# An antibody Fv against a SWIM-type domain-containing protein

The surface covered by this antibody Fv lay across several strands of a SWIM-type domain-containing protein, with helices and loops at its margins. It offered exposed backbone groups, polar side chains and patches of aliphatic residues.

Target sequence: MDGTLPAVAEELLKEIRKAFRETSHVPDDLLLGLKFVFGPSAVPALDLVDQRSVTRVVSPSGRTAYQVLGSSGKLYTCYSSCHFCTCPAFGFTVLQKSESLLCKHILAVYLSQAMEACQELTVSEEQLTSILLAEEEDEG

Starting design: VH: QVQLQESGPGLVKPSETLSLTCTVSGFSVKYSYLHWVRQAPGKGLEWLGVILNGTITSYNTPFTSRLTISVDTSKNQFSLKLSSVTAADTAVYYCARQLHGLFDHWGQGTLVTVSS VL: EIVLTQSPDFQSVTPKEKVTITCRASQSVGKFLHWYQQKPDQSPKLLIKHAKTLESGIPSRFSGSGSGTDFTLTINSLEAEDAATYYCQQTTITPYTFGQGTKLEIK

In silico complex, binder last:
């Protein structure tokens, strides 16, 4: 239900999820496919997954955002439903230049979901709203 | 080197607020997942809650109305306040850091006794 | 909330014997299950991370296995210093939870 990814990218992520569900392992062919489809974001995204850097933040109503711990120690907010990330690479490379399909943080969210490597943190509705609004304040 | 150290009063009266501070070195409280865990005498470990990114909190269900975790970035500290305490809140309190999905560093623990 | 149930609660063991402690989760925790050792008046000490990975500095007689809901901590040749209480912990979803503990004593 992604809507904005090219079909080949959506199919690759689906195949990774399917392979992981069946064997708890992602075949090397699919990992190489990630590099082909997502370019330079692929290896850094896999590193983030291996380091358990992705946390699903959930409110009681079921609203969800993702927090990704970057290599610098900063937390970035990502929304898989609209392919959005608060990191500078998303703003510059993805939105302005259209040079990359996804930033490494959004790709790490998709991969962590597919490989069952997300931790989950339950927060209040007010705190989730604060997370959603904080990206505007961090730009100040 | 990463270190965490709990501090605060060892004795708290019933119905008052238990207040503890964890002083941190070797990393920043602002960009970390920081936890409080407690252990009543002779009992097991009980997770109390987490603060992440200095502001976002998640508390264990029995404590949602009584527990506040917060950070003080200028002192590189985070704290726990537990209101309306009873004897059941007597425990050793630990602070801990989460990295790579696990608690990689713990404080030494501090005993807090709730008694008249 | 994910409940972790350890077995046994208590075991008196002879040095050099093999000891097995189990942890069962009420729902899948994947590999986000960790084992701790705690001696009296000390903070918990991490032994095994992510079900199977030995923490640096931990003797090789300790090992972990399992995934999903069923996990095992094994001490292959018990030493006197291994007398302690052992806890499993899940960090898949908050509230994070611990097992009730398994106390090992030397006899």
């Amino acid at each position: 239900m992604d809507g904005t990814l090219p079909a080949v990218a959506e199919e690759l992520l689906k195949e990774i999820r399917k392979a992981f569900r069946e064997t708890s392992h992602v075949p090397d062919d699919l990992l190489l496919g990630l590099k082909f489809v997502f370019g330079p974001s692929a290896v850094p995204a896999l590193d983030l997954v291996d380091q358990r850097s992705v946390t699903r933040v959930v409110s009681p109503s079921g609203r969800t955002a993702y927090q990704v711990l970057g290599s610098s120690g900063k937390l970035y907010t990502c929304y898989s439903s609209c392919h959005f990330c608060t990191c500078p690479a998303f703003g510059f490379t993805v939105l302005q230049k259209s040079e990359s399909l996804l930033c490494k943080h959004i790709l790490a969210v998709y991969l962590s979901q597919a490989m069952e490597a997300c931790q989950e943190l339950t927060v209040s509705e007010e705190q989730l709203t604060s997370i959603l609004l904080a990206e505007e304040e961090d730009e100040g | 080197q990463v270190q965490l150290q709990e501090s605060g009063p060892g004795l708290v009266k019933p119905s008052e607020t238990l207040s503890l501070t964890c002083t941190v070195s070797g990393f920043s409280v602002k960009y970390s997942y920081l936890h409080w865990v407690r252990q009543a005498p002779g009992k097991g470990l009980e997770w109390l809650g987490v603060i992440l990114n200095g502001t976002i909190t998640s508390y264990n269900t029995p404590f949602t109305s009584r527990l506040t975790i917060s950070v003080d970035t200028s002192k590189n500290q985070f704290s726990l306040k537990l209101s309306s305490v009873t004897a059941a809140d007597t425990a050793v309190y630990y602070c801990a850091r989460q990295l790579h999905g696990l608690f990689d560093h713990w404080g030494q623990g501090t005993l807090v006794t709730v008694s008249s | 909330e994910i409940v972790l149930t350890q077995s046994p609660d208590f075991q008196s063991v002879t040095p050099k014997e093999k000891v097995t402690i189990t942890c069962r989760a009420s729902q899948s925790v994947g590999k986000f299950l960790h084992w701790y050792q705690q001696k009296p008046d000390q903070s918990p000490k991490l032994l095994i991370k992510h079900a199977k990975t030995l923490e640096s500095g931990i003797p090789s007689r300790f090992s972990g296995s399992g995934s999903g809901t069923d996990f095992t901590l094994t001490i292959n040749s018990l030493e006197a210093e291994d007398a302690a209480t052992y806890y499993c912990q899940q960090t898949t979803i908050t509230p994070y939870t611990f097992g009730q503990g398994t106390k090992l004593e030397i006899k």

Binder residues carry the prefix H: (heavy chain) or L: (light chain), and target residues have none. Numbering is sequential along each chain. All structures and all effects on binding were computed rather than measured.

In the starting model, CDR-L3 hydrogen-bonded along the target strand from Q119 to T122, while H:Q98 also bonded to Q119. CDR-H2 covered L75, L121, V123 and I131, H:Y33 bonded to T55, and L:F32 rested against R52, A117 and Q119.

## 1. H:G101H

If tested, H:G101H should come out behind the starting design. This CDR-H3 glycine had only grazed R52 and Q119. Histidine packed against both and hydrogen-bonded to the backbone of R52 and V54, while L:Y96 gained contact with Q119. These added contacts did not explain the setback, although burying a bulky polar ring may have carried a cost. Glycine was kept.

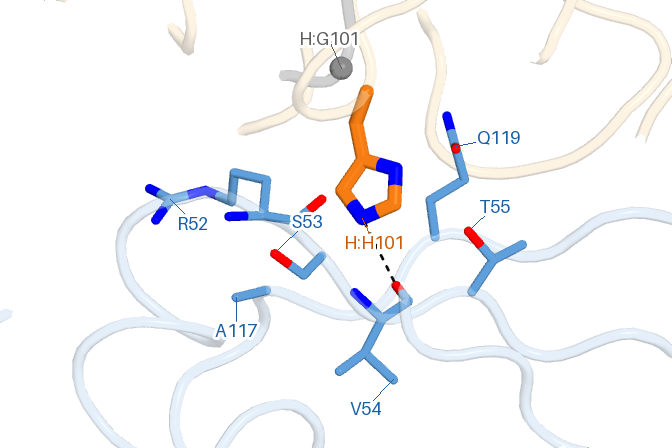
H:G101H near R52, V54 and Q119, with the old residue in gray, the new side chain in orange and target residues in blue. Each close-up shows one of several predicted models, with close polar atoms joined by dashes; only those that persist from model to model count as bonds in the text.

## 2. H:S58L

Modeling suggested that H:S58L greatly loosened binding relative to the starting design. In CDR-H2, serine had touched L121 and hydrogen-bonded to the T122 backbone. The leucine variant could not be placed reliably, perhaps because it removed the hydroxyl and added bulk beside a polar backbone. Serine stayed.

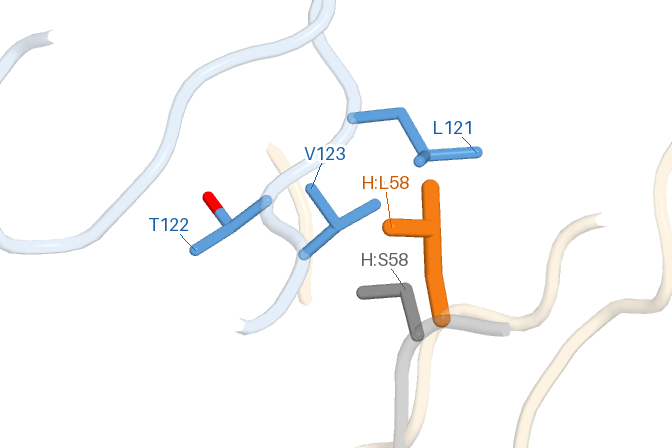
H:S58L laid onto the earlier design's pose, beside L121, T122 and V123.

## 3. L:T92N

For binding the target, L:T92N was predicted to be beneficial. Both residues at this CDR-L3 position made a backbone-to-backbone hydrogen bond with E120, so the contacts left the gain unexplained. The variant replaced the starting design as the best design so far.

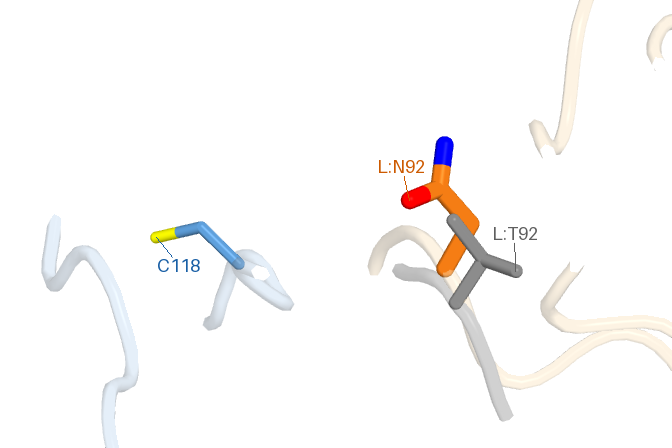
L:T92N beside C118.

## 4. H:T55S and H:G101T

H:T55S with H:G101T likely made a far poorer binder than the best design so far. In that design, H:T55 of CDR-H2 brushed Q127, and the H:G101 backbone hydrogen-bonded to Q119. The variant had no dependable binding pose. A branched threonine might have disturbed the glycine's backbone geometry, but the two effects could not be separated. Neither mutation was kept.

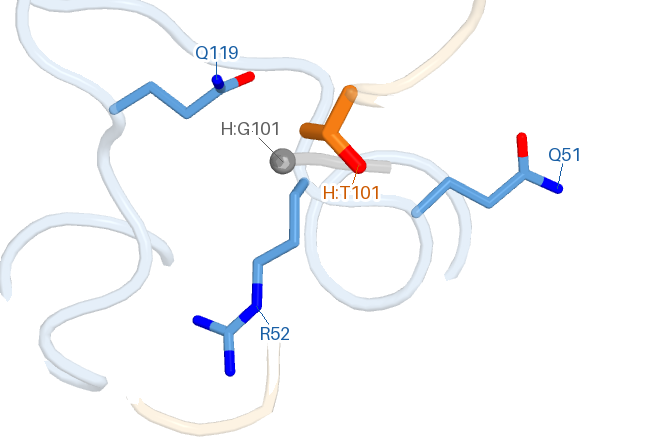
H:G101T among Q51, R52 and Q119.

## 5. L:T94V and L:Y96N

With L:T94V and L:Y96N, predicted affinity decreased sharply. In CDR-L3, L:T94 had paired with the E120 backbone, packed against L121 and bonded to the T122 backbone, while L:Y96 had bonded to Q119. No convincing complex emerged for the variant. Valine has threonine's shape without its hydroxyl, and asparagine lacks tyrosine's reach, so either could have been responsible. Both were discarded.

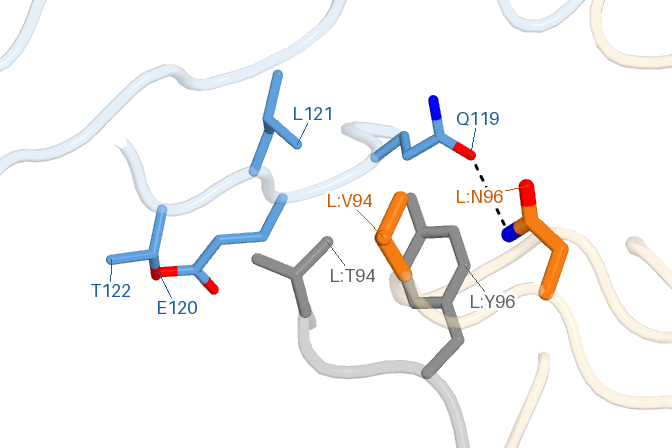
L:T94V and L:Y96N along the strand from Q119 to T122.

## 6. L:G30R

In a test, L:G30R would be expected to trail the best design so far. The CDR-L1 glycine had made no persistent target contact. Arginine reached the C118 backbone with a hydrogen bond, but H:G101 and L:T91 lost their backbone bonds to Q119, and L:F32 lost its packing against R52. The new bond apparently came at the expense of more central ones, and glycine was retained.

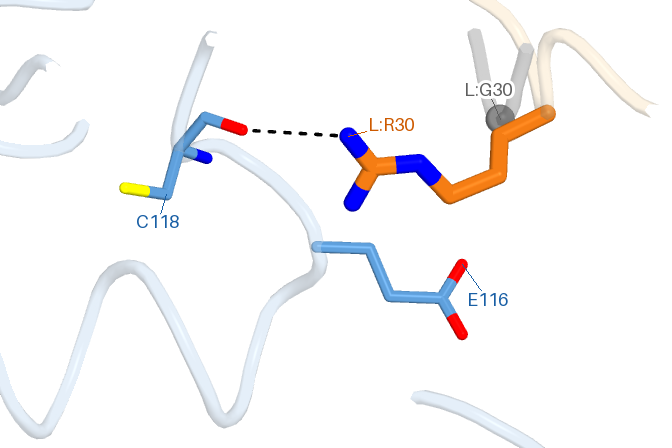
L:G30R near E116 and C118.

## 7. H:I56V and H:G101L

The calculations suggested that H:I56V with H:G101L bound far more loosely than the best design so far. H:I56 had lain against I131, and H:G101 had bonded to Q119. The variant's placement was uncertain. Valine may have shortened a hydrophobic contact in CDR-H2, or leucine may have crowded CDR-H3. The pair was dropped.

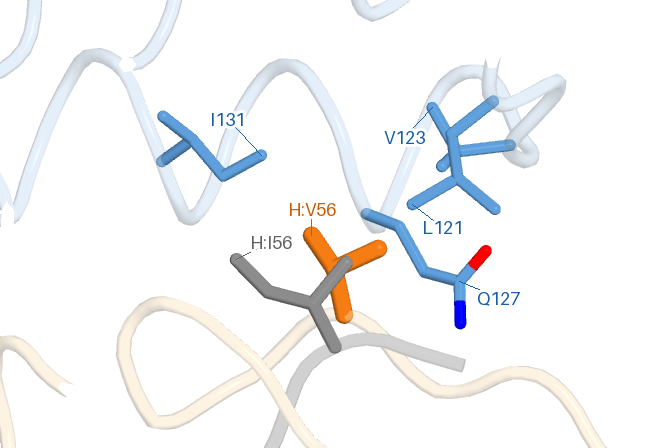
H:I56V with L121, V123, Q127 and I131.

## 8. H:G101E

As far as predicted binding went, H:G101E was strongly detrimental. The pose in which glycine bonded to Q119 gave way to no reliable alternative. Nearby R52 might have seemed a partner for a carboxylate, yet glutamate and histidine had each fared poorly alone. This suggested a need for glycine's small size or backbone freedom, and glycine remained.

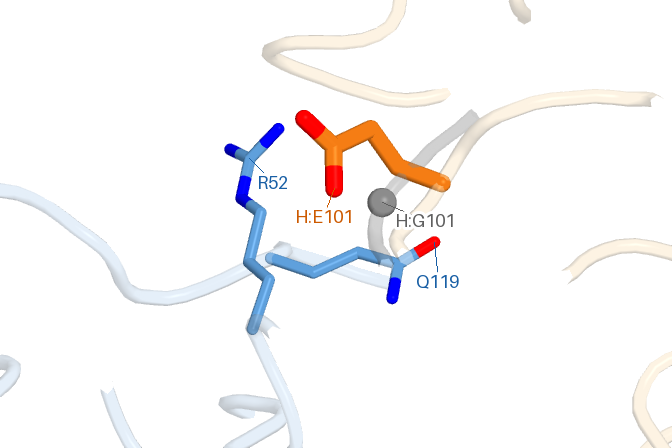
H:G101E beside R52 and Q119.

## 9. H:Y33R

H:Y33R likely left the binder on par with the best design so far. Arginine preserved the hydrogen bond from this CDR-H1 position to the target's T55, and H:T57 gained a backbone bond to Q127. A long polar side chain seemed able to stand in for the ring, but without a clear advantage it was not adopted.

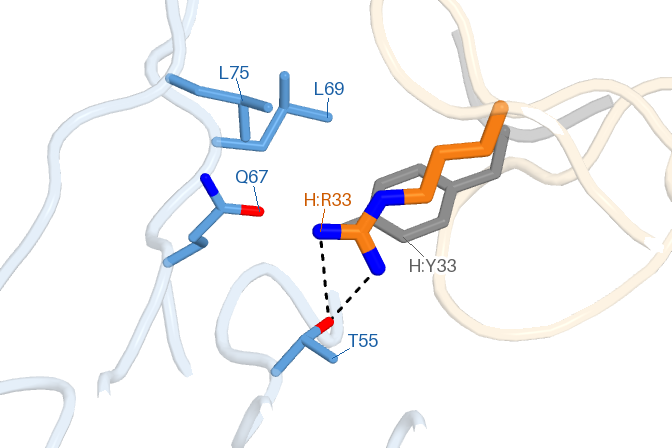
H:Y33R facing the target's T55, Q67, L69 and L75.

## 10. H:Y33S

The H:Y33S variant's computed affinity fell far below that of the best design so far. Tyrosine had bonded to the target's T55, whereas serine yielded no trustworthy pose. Since arginine was tolerated, reach probably mattered more than simply having a hydroxyl. Tyrosine stayed.

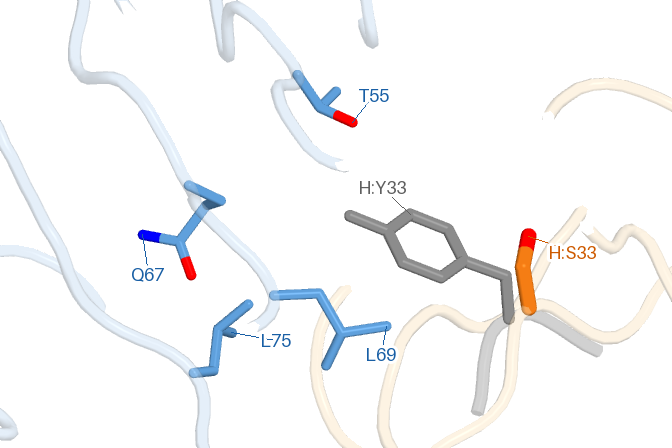
H:Y33S with the target's T55, Q67, L69 and L75.

## 11. L:K31Y

If tested, L:K31Y should come out ahead of the best design so far. The CDR-L1 lysine had hydrogen-bonded to S24, which tyrosine only skimmed, while the distant H:T57 gained a backbone bond to Q127. The local contacts did not account for the improvement, though removing a positive charge near R52 may have helped. L:K31Y was carried forward with L:T92N.

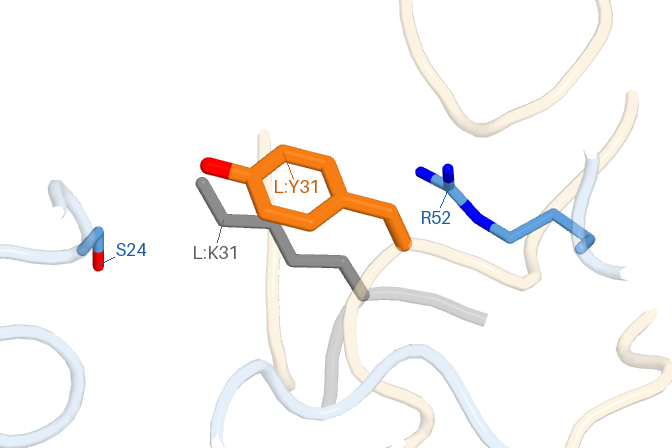
L:K31Y near S24 and R52.

## 12. H:Y33L and H:G101S

Modeling indicated that H:Y33L with H:G101S greatly weakened binding relative to the best design so far. H:Y33 had bonded to the target's T55 and packed against L75, and H:G101 had bonded to Q119. The variant could not be positioned with confidence. Leucine's side chain cannot hydrogen-bond, and even serine might have been too large in place of glycine, but neither was tried alone. Both were rejected.

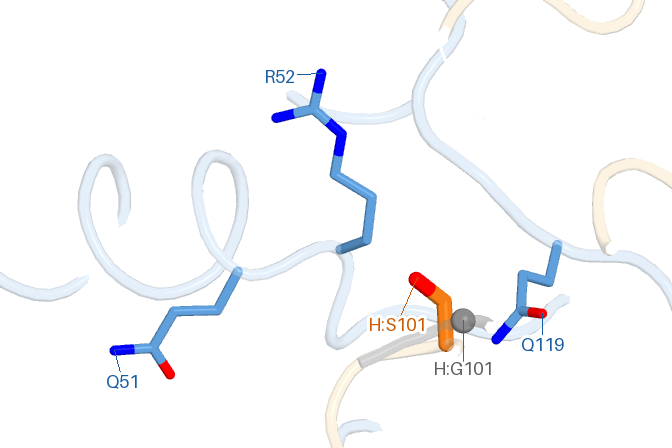
H:G101S among Q51, R52 and Q119.

## 13. L:T94S and L:Y96F

In terms of binding, L:T94S with L:Y96F was computed to be beneficial. Serine preserved threonine's contacts with E120, L121 and T122. Phenylalanine gave up tyrosine's hydrogen bond to Q119 and packed against L121, which H:V50 now also touched. Better hydrophobic enclosure of L121 was a plausible cause, although neither mutation could be credited separately. Both joined the best design so far.

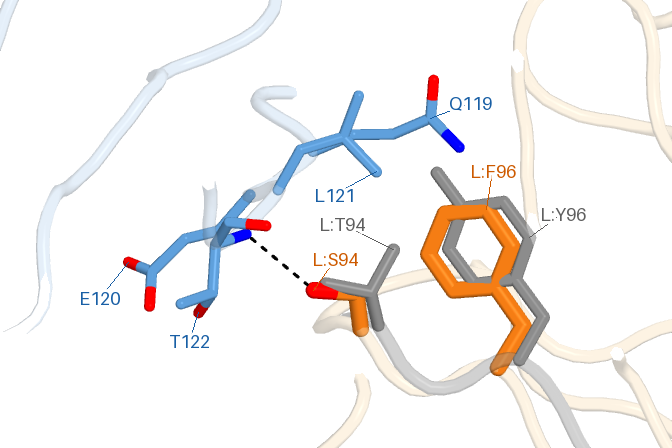
L:T94S and L:Y96F along the strand from Q119 to T122.

## 14. L:H50D

With L:H50D, the binder was likely a match for the best design so far. Histidine and aspartate at this CDR-L2 position both made only glancing contact with R52. No salt bridge appeared, which may explain why the complementary charge brought no benefit. Histidine was kept.

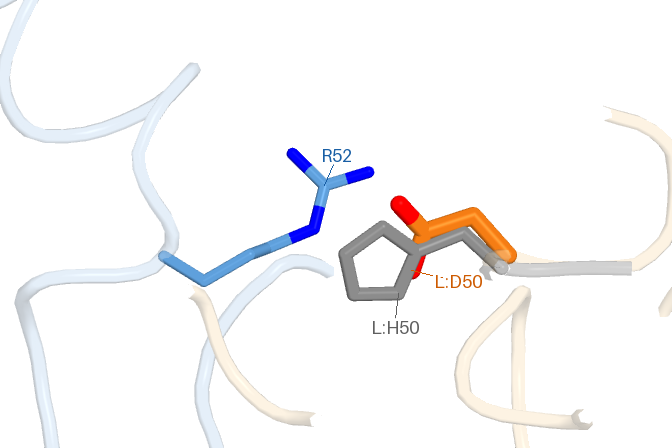
L:H50D beside R52.

## 15. L:Y31W and L:N92H

Predicted affinity was maintained with L:Y31W and L:N92H. In the best design so far, L:Y31 now packed against F20 and S24 and hydrogen-bonded to S24, and tryptophan kept only the packing. Histidine preserved the backbone pairing with E120 and added a bond to the C118 backbone, while H:L52 lost contact with L75. Gains and losses may have canceled, and the pair was not adopted.

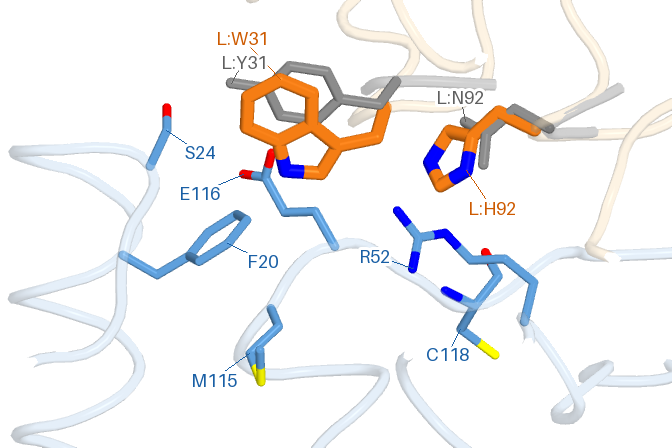
L:Y31W and L:N92H near F20, S24, R52 and C118.

## 16. L:S94I

If tested, L:S94I should fall far behind the best design so far. Serine had engaged E120, L121 and T122, but isoleucine gave no credible pose. Like the earlier valine, it put a branched hydrocarbon where a hydroxyl had probably served the T122 backbone. Serine was retained.

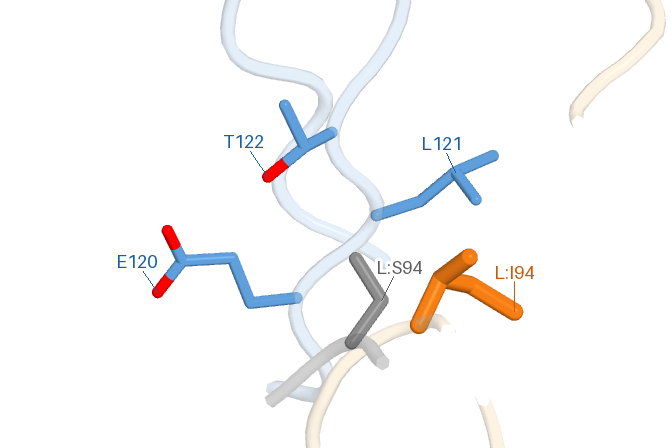
L:S94I beside E120, L121 and T122.

## The resulting interface

Design 13 was the best overall and was predicted to bind far better than the starting design. It carried L:K31Y, L:T92N, L:T94S and L:Y96F, with the heavy chain unchanged.

Final design: VH: QVQLQESGPGLVKPSETLSLTCTVSGFSVKYSYLHWVRQAPGKGLEWLGVILNGTITSYNTPFTSRLTISVDTSKNQFSLKLSSVTAADTAVYYCARQLHGLFDHWGQGTLVTVSS VL: EIVLTQSPDFQSVTPKEKVTITCRASQSVGYFLHWYQQKPDQSPKLLIKHAKTLESGIPSRFSGSGSGTDFTLTINSLEAEDAATYYCQQTNISPFTFGQGTKLEIK

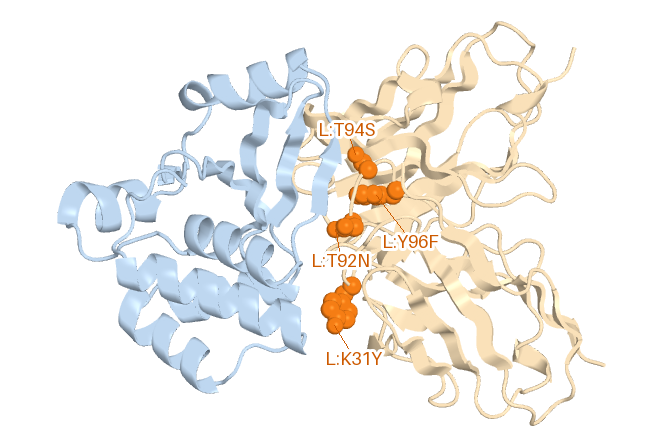
The whole final complex, with the target in pale blue, the binder in pale orange and side chains that differ from the start as orange spheres.

## What this target wants from a binder

The predictions favored a close fit along the strand from Q119 to T122. H:Q98 and the L:T91 backbone bonded to Q119, and the backbones of L:N92 and L:S94 paired with E120. Small hydroxyl-bearing residues, H:S58 and L:S94, suited the T122 backbone, while nonpolar L:F96 and H:V50 flanked L121.

Around that center, the models favored an aromatic residue at L:31 near F20 and S24, and a long hydrogen-bonding side chain at H:33 to reach the target's T55. L:F32 supplied further packing, as did H:L52 against L75 and H:I56 against I131.

The predictions argued against replacing H:G101, shortening H:Y33, or placing branched hydrocarbons at H:58 or L:94. They also disfavored arginine at L:30, where a new bond at the rim coincided with the loss of backbone bonds to Q119.